Substitutions in a minibinder against a Wolinella succinogenes N-acetyltransferase domain-containing protein

Target sequence: MFEISHATPGDSKEAVGLLREAMGEIAMTLTQESDEERILSALEEYFKNPSTRIGYPRVWLYREKDEILGAINLYLGDEAKRLDEAILESIRNRGKHLEALEVECEEGDLYIDSIAVSPKARGRGIAKKLIEHAYGEARRLGASQLSLVVDCDKIEVKEYYARLGFVTEGEKWLGGHLYYRMKKPLV

Starting minibinder: MELSEEERRLFLAVLDRLDREGYDPSKIRDIIFFFDENIVYVEVENGGRDVYFIFDIDELRKE

Folding the sequences together gives this model.
Amino acid sequence: MFEISHATPGDSKEAVGLLREAMGEIAMTLTQESDEERILSALEEYFKNPSTRIGYPRVWLYREKDEILGAINLYLGDEAKRLDEAILESIRNRGKHLEALEVECEEGDLYIDSIAVSPKARGRGIAKKLIEHAYGEARRLGASQLSLVVDCDKIEVKEYYARLGFVTEGEKWLGGHLYYRMKKPLV
Amino acid sequence: MELSEEERRLFLAVLDRLDREGYDPSKIRDIIFFFDENIVYVEVENGGRDVYFIFDIDELRKE
């Protein structure tokens, strides 16, 4: 039997290792690093800092017999600006400069920032269970909808979310790439 | 506020499932039925932390 629970600071290496793969090029923007070891180190610091958008209080882990097989990062769109300021402050503290992070979500959202499944456990429906956890979290938090963005080049991913009831609402430019904004209203 | 007969049966099935897996059914914090998605979402307190379970309704109906 599986369980889902909040990440703790002690989970940082495993959780960040999973989430890093899901972030792709966005990880370089969030950290302002280009070296993989430095990217991972910065993400671990963000994870351990509860004020950031990828801080451990906003990460849930899928576990089987204490083995971490998946992760989901969720945050309210209403908090996104504050959570981004924590990231910008961390960047400044490392002697780097970024004026602002691009807005990925909207007020009223519970935003699915990233979902990651361990390579050894793919094809077992773990991503779907993490998304279903987000249904419950959105209801508990009183969010109007779940939302996410999908790179326009990833048609199969867009079709997957469409089968789960997400609908395309609009488009966003993020990091020089066009993304579809998709949402699932919660009744 | 009143549960339907089906919701009541699903609720009892969830209680039995949690008990068999070693979780205290009296520690359920919340339970939400998502019939359109065919799931029951359950929050349980365990050892001072919250743990979440998701059960398929069709699987619960077999119990």

Every structure and binding effect here was predicted by computer, and none was measured.

Design 1. E21D, Y52M and F53Y together gave a modelled interface far less stable than that of the starting binder, which remained the template. The binder's Glu21 had rested against target Met1, its Phe53 against Met1 and Glu3, and its Tyr52 against Ile4, Trp60 and His133, with a backbone hydrogen bond to Ile4. The variant could not be placed reliably. Losing the ring at 52 is a plausible cause, but the three effects cannot be separated.

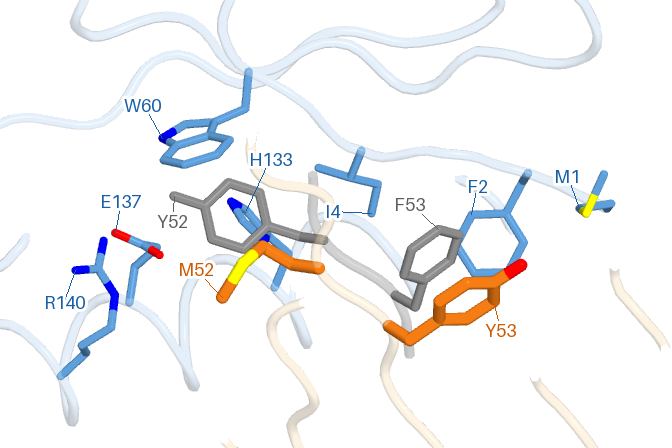
Y52M and F53Y, with old side chains in gray, new ones in orange, and target residues including Met1, Ile4, Trp60 and His133 in blue. Dashes in these pictures mark polar contacts in a single prediction; a bond that most other predictions lack is treated as absent in the text.

Design 2. F55M versus the template: the two were predicted to bind about equally, so the template stayed. The binder's Phe55 had packed against target Met1, whereas Met55 only grazed it. Binder Tyr52 also picked up a hydrogen bond to target His6. Close packing by a ring at 55 therefore seemed dispensable.

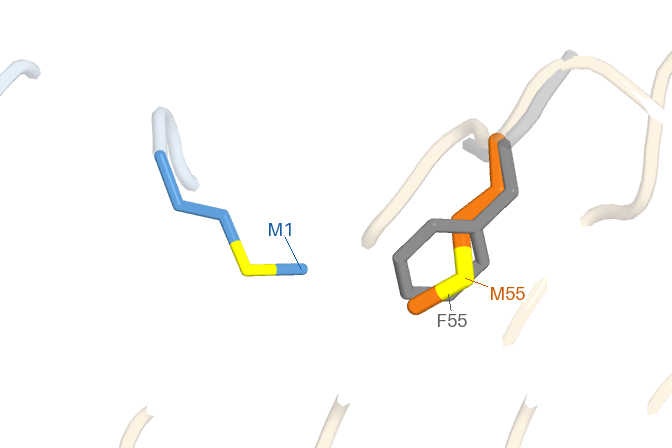
F55M beside target Met1.

Design 3. The computed binding call for R29K, F34L and Y52F was no real change, and none was kept. Binder position 29 had no lasting contact either way. Leu34 still lay against target Tyr135 and Arg139, though not Gly136, and Phe52 reproduced the backbone bond and packing of Tyr52. Binder Glu37 stopped packing against target Lys184. Apparently leucine could do most of the work at 34, and the hydroxyl at 52 was not needed.

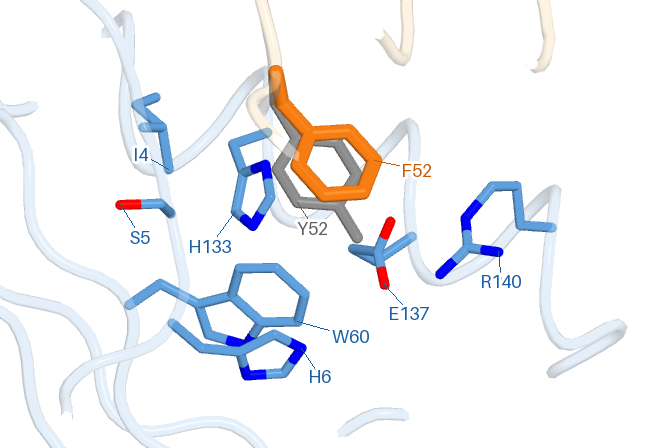
Y52F among target residues including Ile4, Trp60 and His133.

Design 4. The binder bearing E43D underperformed the template in the prediction and was dropped. Its Glu43, on the second strand, had only brushed target Arg140, yet the Asp43 variant had no dependable pose. So faint a contact does not explain the loss. Aspartate is a poor strand former, so the cost may have arisen within the binder's own sheet.

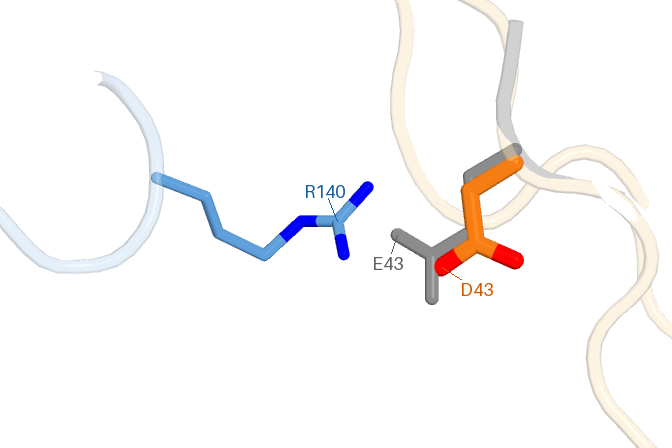
E43D near target Arg140.

Design 5. With F34G, the binder was expected to bind much less avidly, and the template was retained. Phe34, on the binder's first strand, had covered Tyr135, Gly136 and Arg139 of a target helix. With glycine there, no convincing complex emerged. Removing the side chain probably left that patch uncovered and loosened the strand, whereas the leucine in design 3 had still supplied hydrophobic bulk.

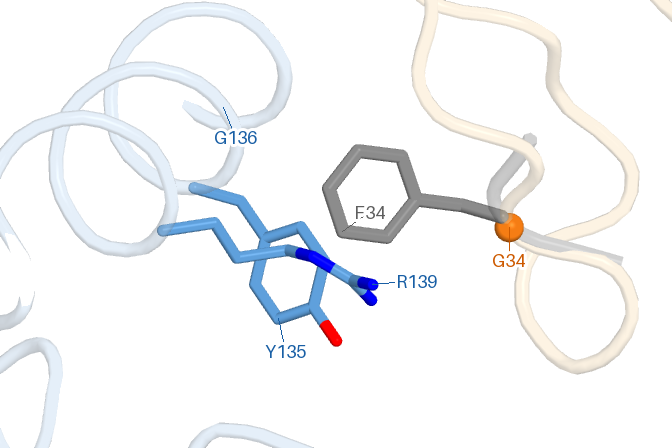
F34G opposite target Tyr135, Gly136 and Arg139.

Design 6. After L15K, F34L and F53N, the modelled interface was far less stable, and the set was discarded. No trustworthy pose remained to inspect. Since Leu34 had been tolerated in design 3, suspicion falls on the other two. Asn53 replaced a ring that packed against target Met1 and Glu3 with a small polar group. Leu15 had no steady hold on the target, but a charge there might have disturbed the packing of the binder's helix.

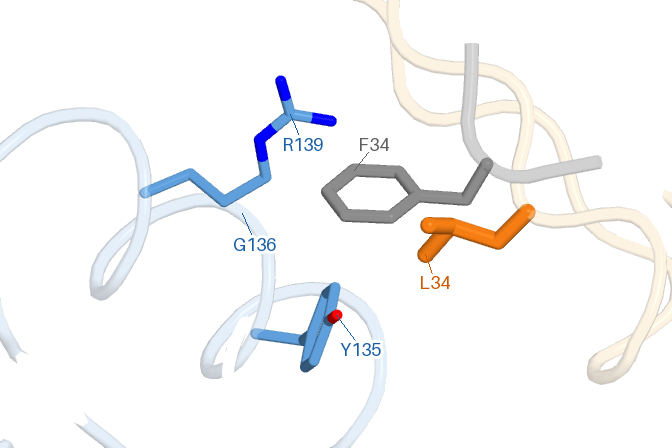
F34L opposite target Tyr135, Gly136 and Arg139.

Design 7. The E21N variant was predicted to bind tighter than the template and became the new one. Asn21, in the binder's first helix, packed against target Met1 just as Glu21 had. The only new feature was binder Asp56 sitting near target Glu132, a like-charge pairing that cannot explain a gain. Removing a negative charge near the end of the target chain that carries Glu3 may have helped, though the contacts do not show it.

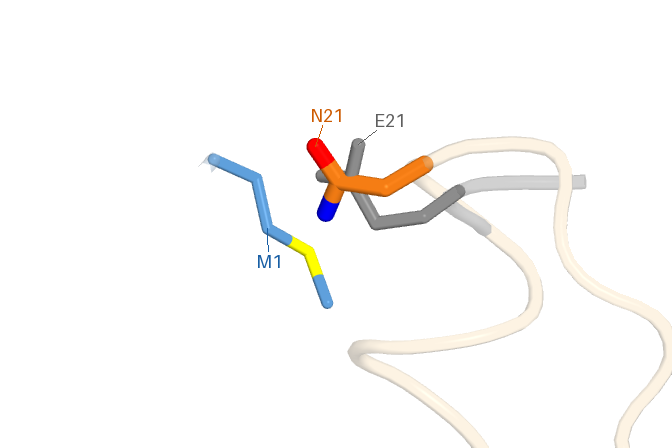
E21N beside target Met1.

Design 8. For N46R, V51I and Y52F, the predicted call was a gain, and all three joined the template. Binder Arg46, like the asparagine before it, had no steady partner in this model, and Ile51 packed on target Glu3 as valine had. Phe52 kept the backbone bond to target Ile4 and the packing on Ile4 and His133, while trading Trp60 for Glu137 and Arg140. Binder Ile32 and Glu37 lost their packing on target Arg139 and Lys184, respectively. Y52F had also been part of a neutral set in design 3, and no single substitution can be credited here.

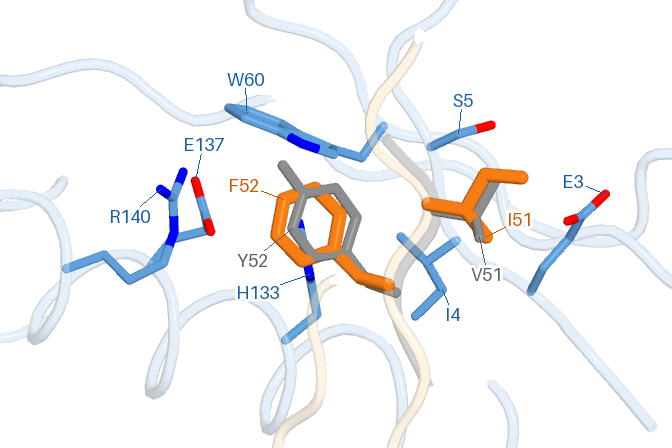
Y52F and V51I with target residues including Glu3, Ile4, His133, Glu137 and Arg140.

Design 9. The binder carrying E43Q, I54L and F55Y fell far short of the template in predicted binding and was set aside. In the template, binder Glu43 now formed a salt bridge with target Arg140, which neutral Gln43 scarcely reached. Leu54 kept the isoleucine's contacts with target Lys129, Glu132 and His133 and added Phe2, while Tyr55 lost hold of Met1. Binder Tyr41 also lost its hydrogen bond to target His133 and its packing on Arg140. The differently branched side chain at 54 might have shifted the sheet against the target helix, but it was not tested alone.

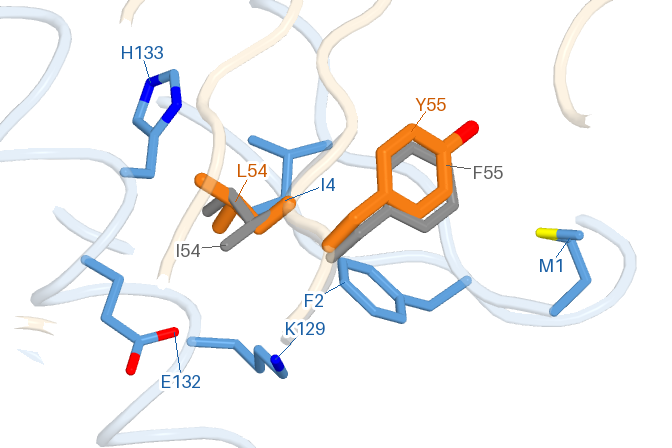
I54L and F55Y with target residues including Met1, Phe2, Lys129, Glu132 and His133.

Design 10. With Y23Q, I39T and F52Q, the binder was predicted to bind far less avidly, leaving the template unchanged. Binder Tyr23 had packed on target Met1 and hydrogen-bonded to Glu3, Ile39 had lain against Glu132, and Phe52 had sat between Ile4 and the helix bearing His133. The variant found no credible pose. All three side chains became smaller and more polar, which probably removed too much packing surface at once.

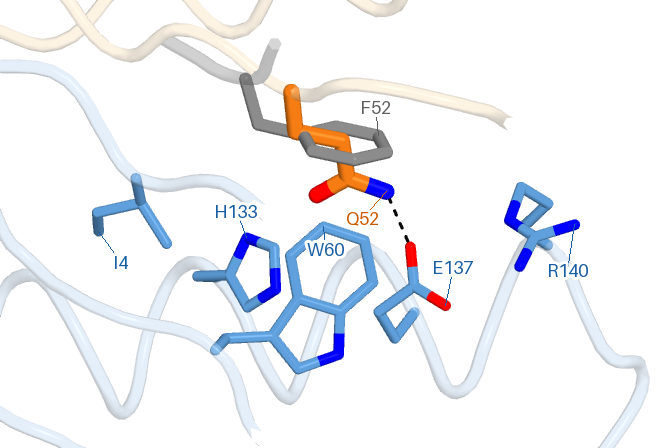
F52Q among target Ile4, Trp60, His133, Glu137 and Arg140.

Design 11. The interface after L18I, E37D and E43L was computed to be less stable, so these were not carried forward. In the binder, Ile18 lost a marginal contact with target Met1, and Leu43 could not form the salt bridge to Arg140. Asp37 preserved both the packing on target Tyr135 and the salt bridge to Lys184, making it a less obvious culprit. Binder Tyr41 again lost its hydrogen bond to target His133, and Tyr23 its packing on Met1. New packing by binder Ile32, Ile39 and Phe52 apparently did not compensate.

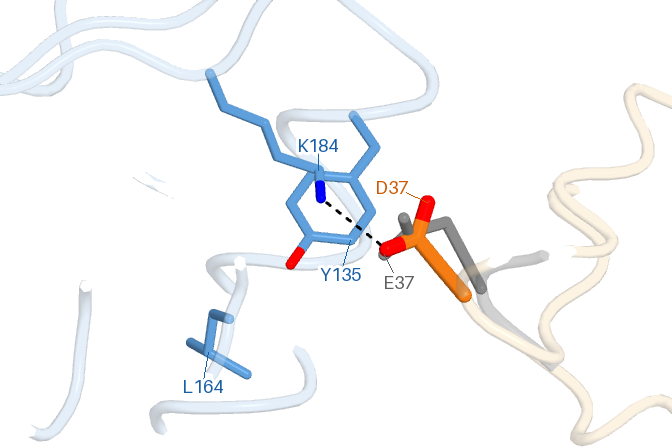
E37D with target Tyr135, Leu164 and Lys184.

Design 12. The variant with L18F, E43A and F53M was predicted to bind about as well as the template, which stayed in place. Neither Phe18 nor Ala43 of the binder held a steady contact. Met53 kept only target Met1, where Phe53 had also reached Phe2 and Glu3, while binder Tyr23 gained packing on Glu3. A flexible hydrophobic side chain thus seemed adequate at 53. The Arg140 salt bridge vanished at no net cost, so its loss alone is a weak explanation for designs 9 and 11.

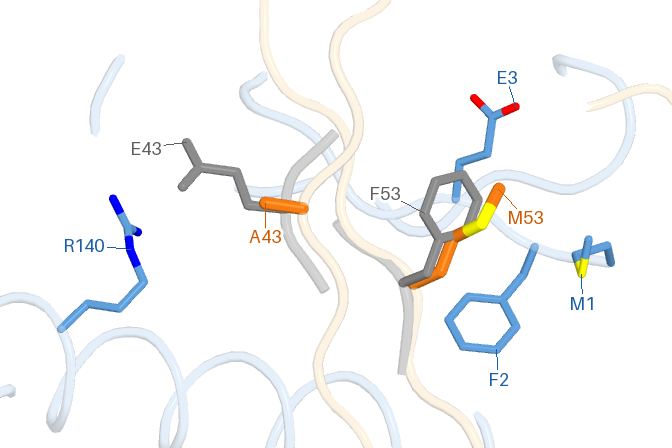
F53M and E43A with target Met1, Phe2, Glu3 and Arg140.

Design 13. The modelled call for F52I was a large loss, and phenylalanine was retained. Binder Ile52 still made the backbone bond to target Ile4 and packed on Ile4 and Trp60, but no longer reached His133, Glu137 or Arg140. Binder Tyr41 lost its hydrogen bonds to target His133 and Glu137 as well. This single substitution suggests that strand pairing and hydrophobicity were not enough. A flat ring probably bridges to the target helix and supports Tyr41 in a way that a short, branched side chain cannot.

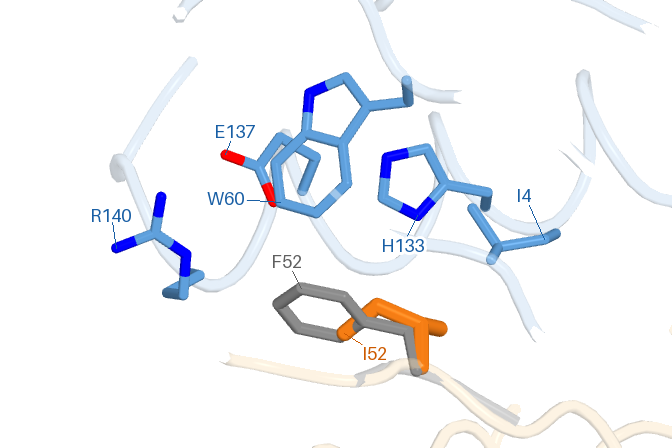
F52I among target Ile4, Trp60, His133, Glu137 and Arg140.

Design 14. The binder bearing I32Q performed like the template in the prediction and was not adopted. Its Ile32 had only skimmed target Arg139 and Arg140, and Gln32 made no lasting contact. Binder Tyr41 and Glu43 both let go of target Arg140, and Phe52 of Glu137, without evident penalty. This edge of the interface appeared to contribute little.

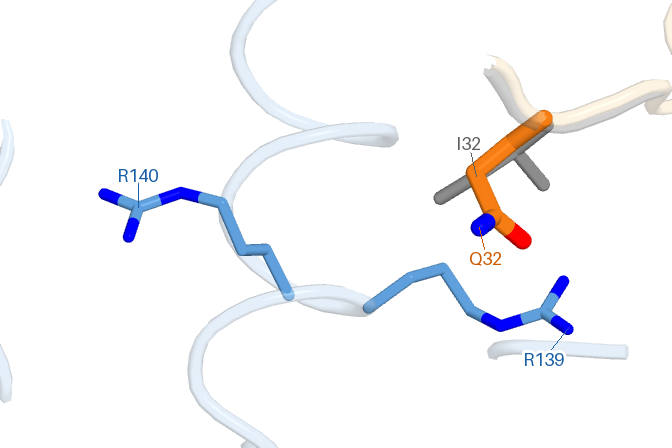
I32Q near target Arg139 and Arg140.

Design 15. With D30G, D36E and V44L, the binder was expected to bind more avidly, and this variant became the template. Binder Asp30 and Asp36 had made only glancing contacts with target Arg140 and Val187, respectively, and none of the new residues touched the target steadily. Elsewhere, binder Tyr23 gained packing on target Glu3 and Arg49 a hydrogen bond to Ser5, while the same Arg140 and Glu137 contacts were lost as in design 14. The benefit may have been indirect, through the binder's fold or seating, and cannot be assigned to one substitution.

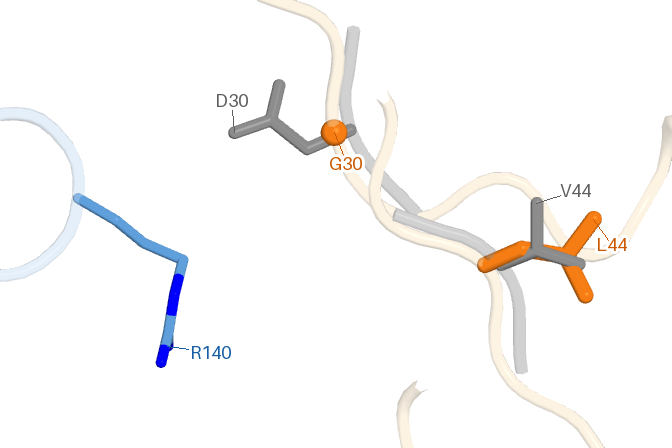
D30G and V44L, with target Arg140.

Design 16. F52S, F53R and I54R left the predicted interface far less stable, and the template stood. These consecutive residues on the binder's third strand had packed against target Ile4, Trp60 and His133 (Phe52), Met1 and Glu3 (Phe53), and Lys129, Glu132 and His133 (Ile54). The variant could not be positioned with confidence. Losing the ring at 52 may have sufficed, given design 13, and Arg54 would also have brought a positive charge close to target Lys129.

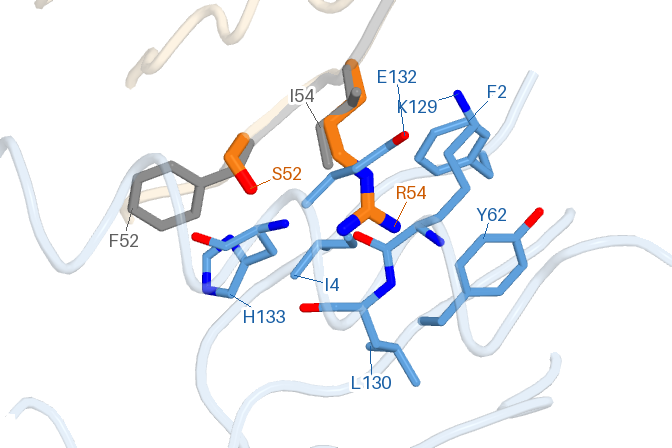
F52S and I54R laid onto the earlier design's pose, with target residues including Ile4, Lys129, Glu132 and His133.

Design 17. R8Q versus the template: predicted binding was about the same, so arginine stayed. Neither side chain at this position in the binder's first helix engaged the target steadily. Binder Tyr41 and Glu43 regained their contacts with target Arg140, while Arg49 lost its hydrogen bond to Ser5. These peripheral contacts seemed to come and go with little consequence.

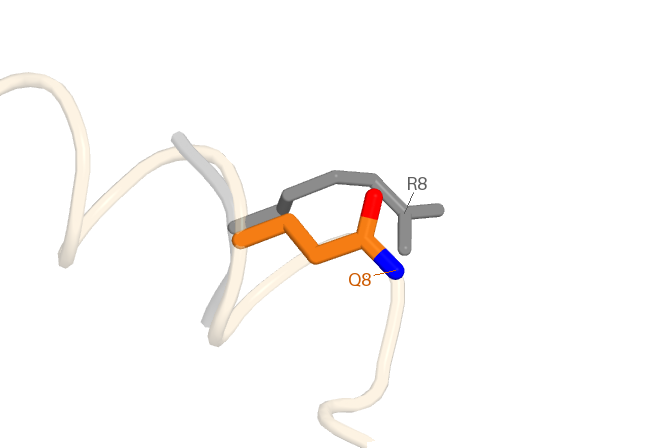
R8Q, with no target residue close enough to be drawn.

The best binder overall was design 15, carrying E21N, D30G, D36E, V44L, N46R, V51I and Y52F. It was predicted to bind far better than the starting binder, with a confidently modelled interface. In that final model, binder Arg46 formed a salt bridge with target Glu3, which had not been evident when the arginine was introduced.

Final sequence: MELSEEERRLFLAVLDRLDRNGYDPSKIRGIIFFFEENIVYVELERGGRDIFFIFDIDELRKE

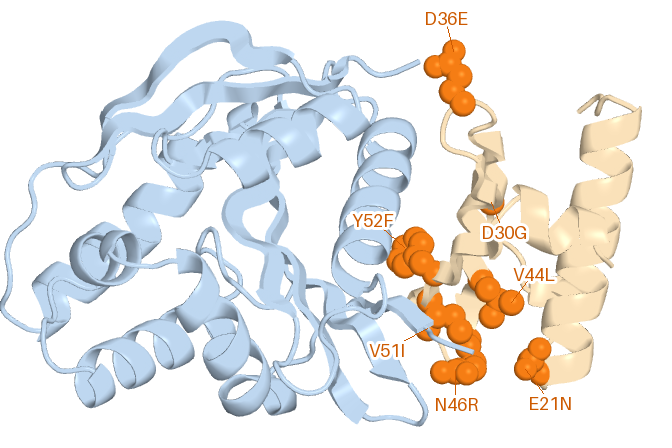
The whole final complex, with the target in pale blue, the binder in pale orange and side chains that differ from the start as orange spheres.

For this target, the predictions favor a binder strand that pairs with the backbone of target Ile4 and carries an aromatic ring at 52, either phenylalanine or tyrosine, reaching His133. They favor hydrophobic bulk at binder position 34, phenylalanine or leucine, over target Tyr135 and Arg139. Binder Tyr41 was never substituted, but its hydrogen bond to target His133 disappeared in every weaker design that could be placed, so it looks worth preserving. Around target Met1 and Glu3, the models favor asparagine over glutamate at binder position 21 and accept phenylalanine or methionine at 53 and 55. Binder Tyr23, Ile39 and Ile54 are sensible to keep, although they were changed only in combinations, as is an acidic residue at 37 facing target Lys184.

The predictions most clearly disfavor glycine at binder position 34, isoleucine at 52 and, to a lesser degree, aspartate at 43. Every set that put a polar or charged side chain at 52 or 53 also fared much worse. Binder positions 8 and 32 looked permissive, and a salt bridge to target Arg140 appeared optional.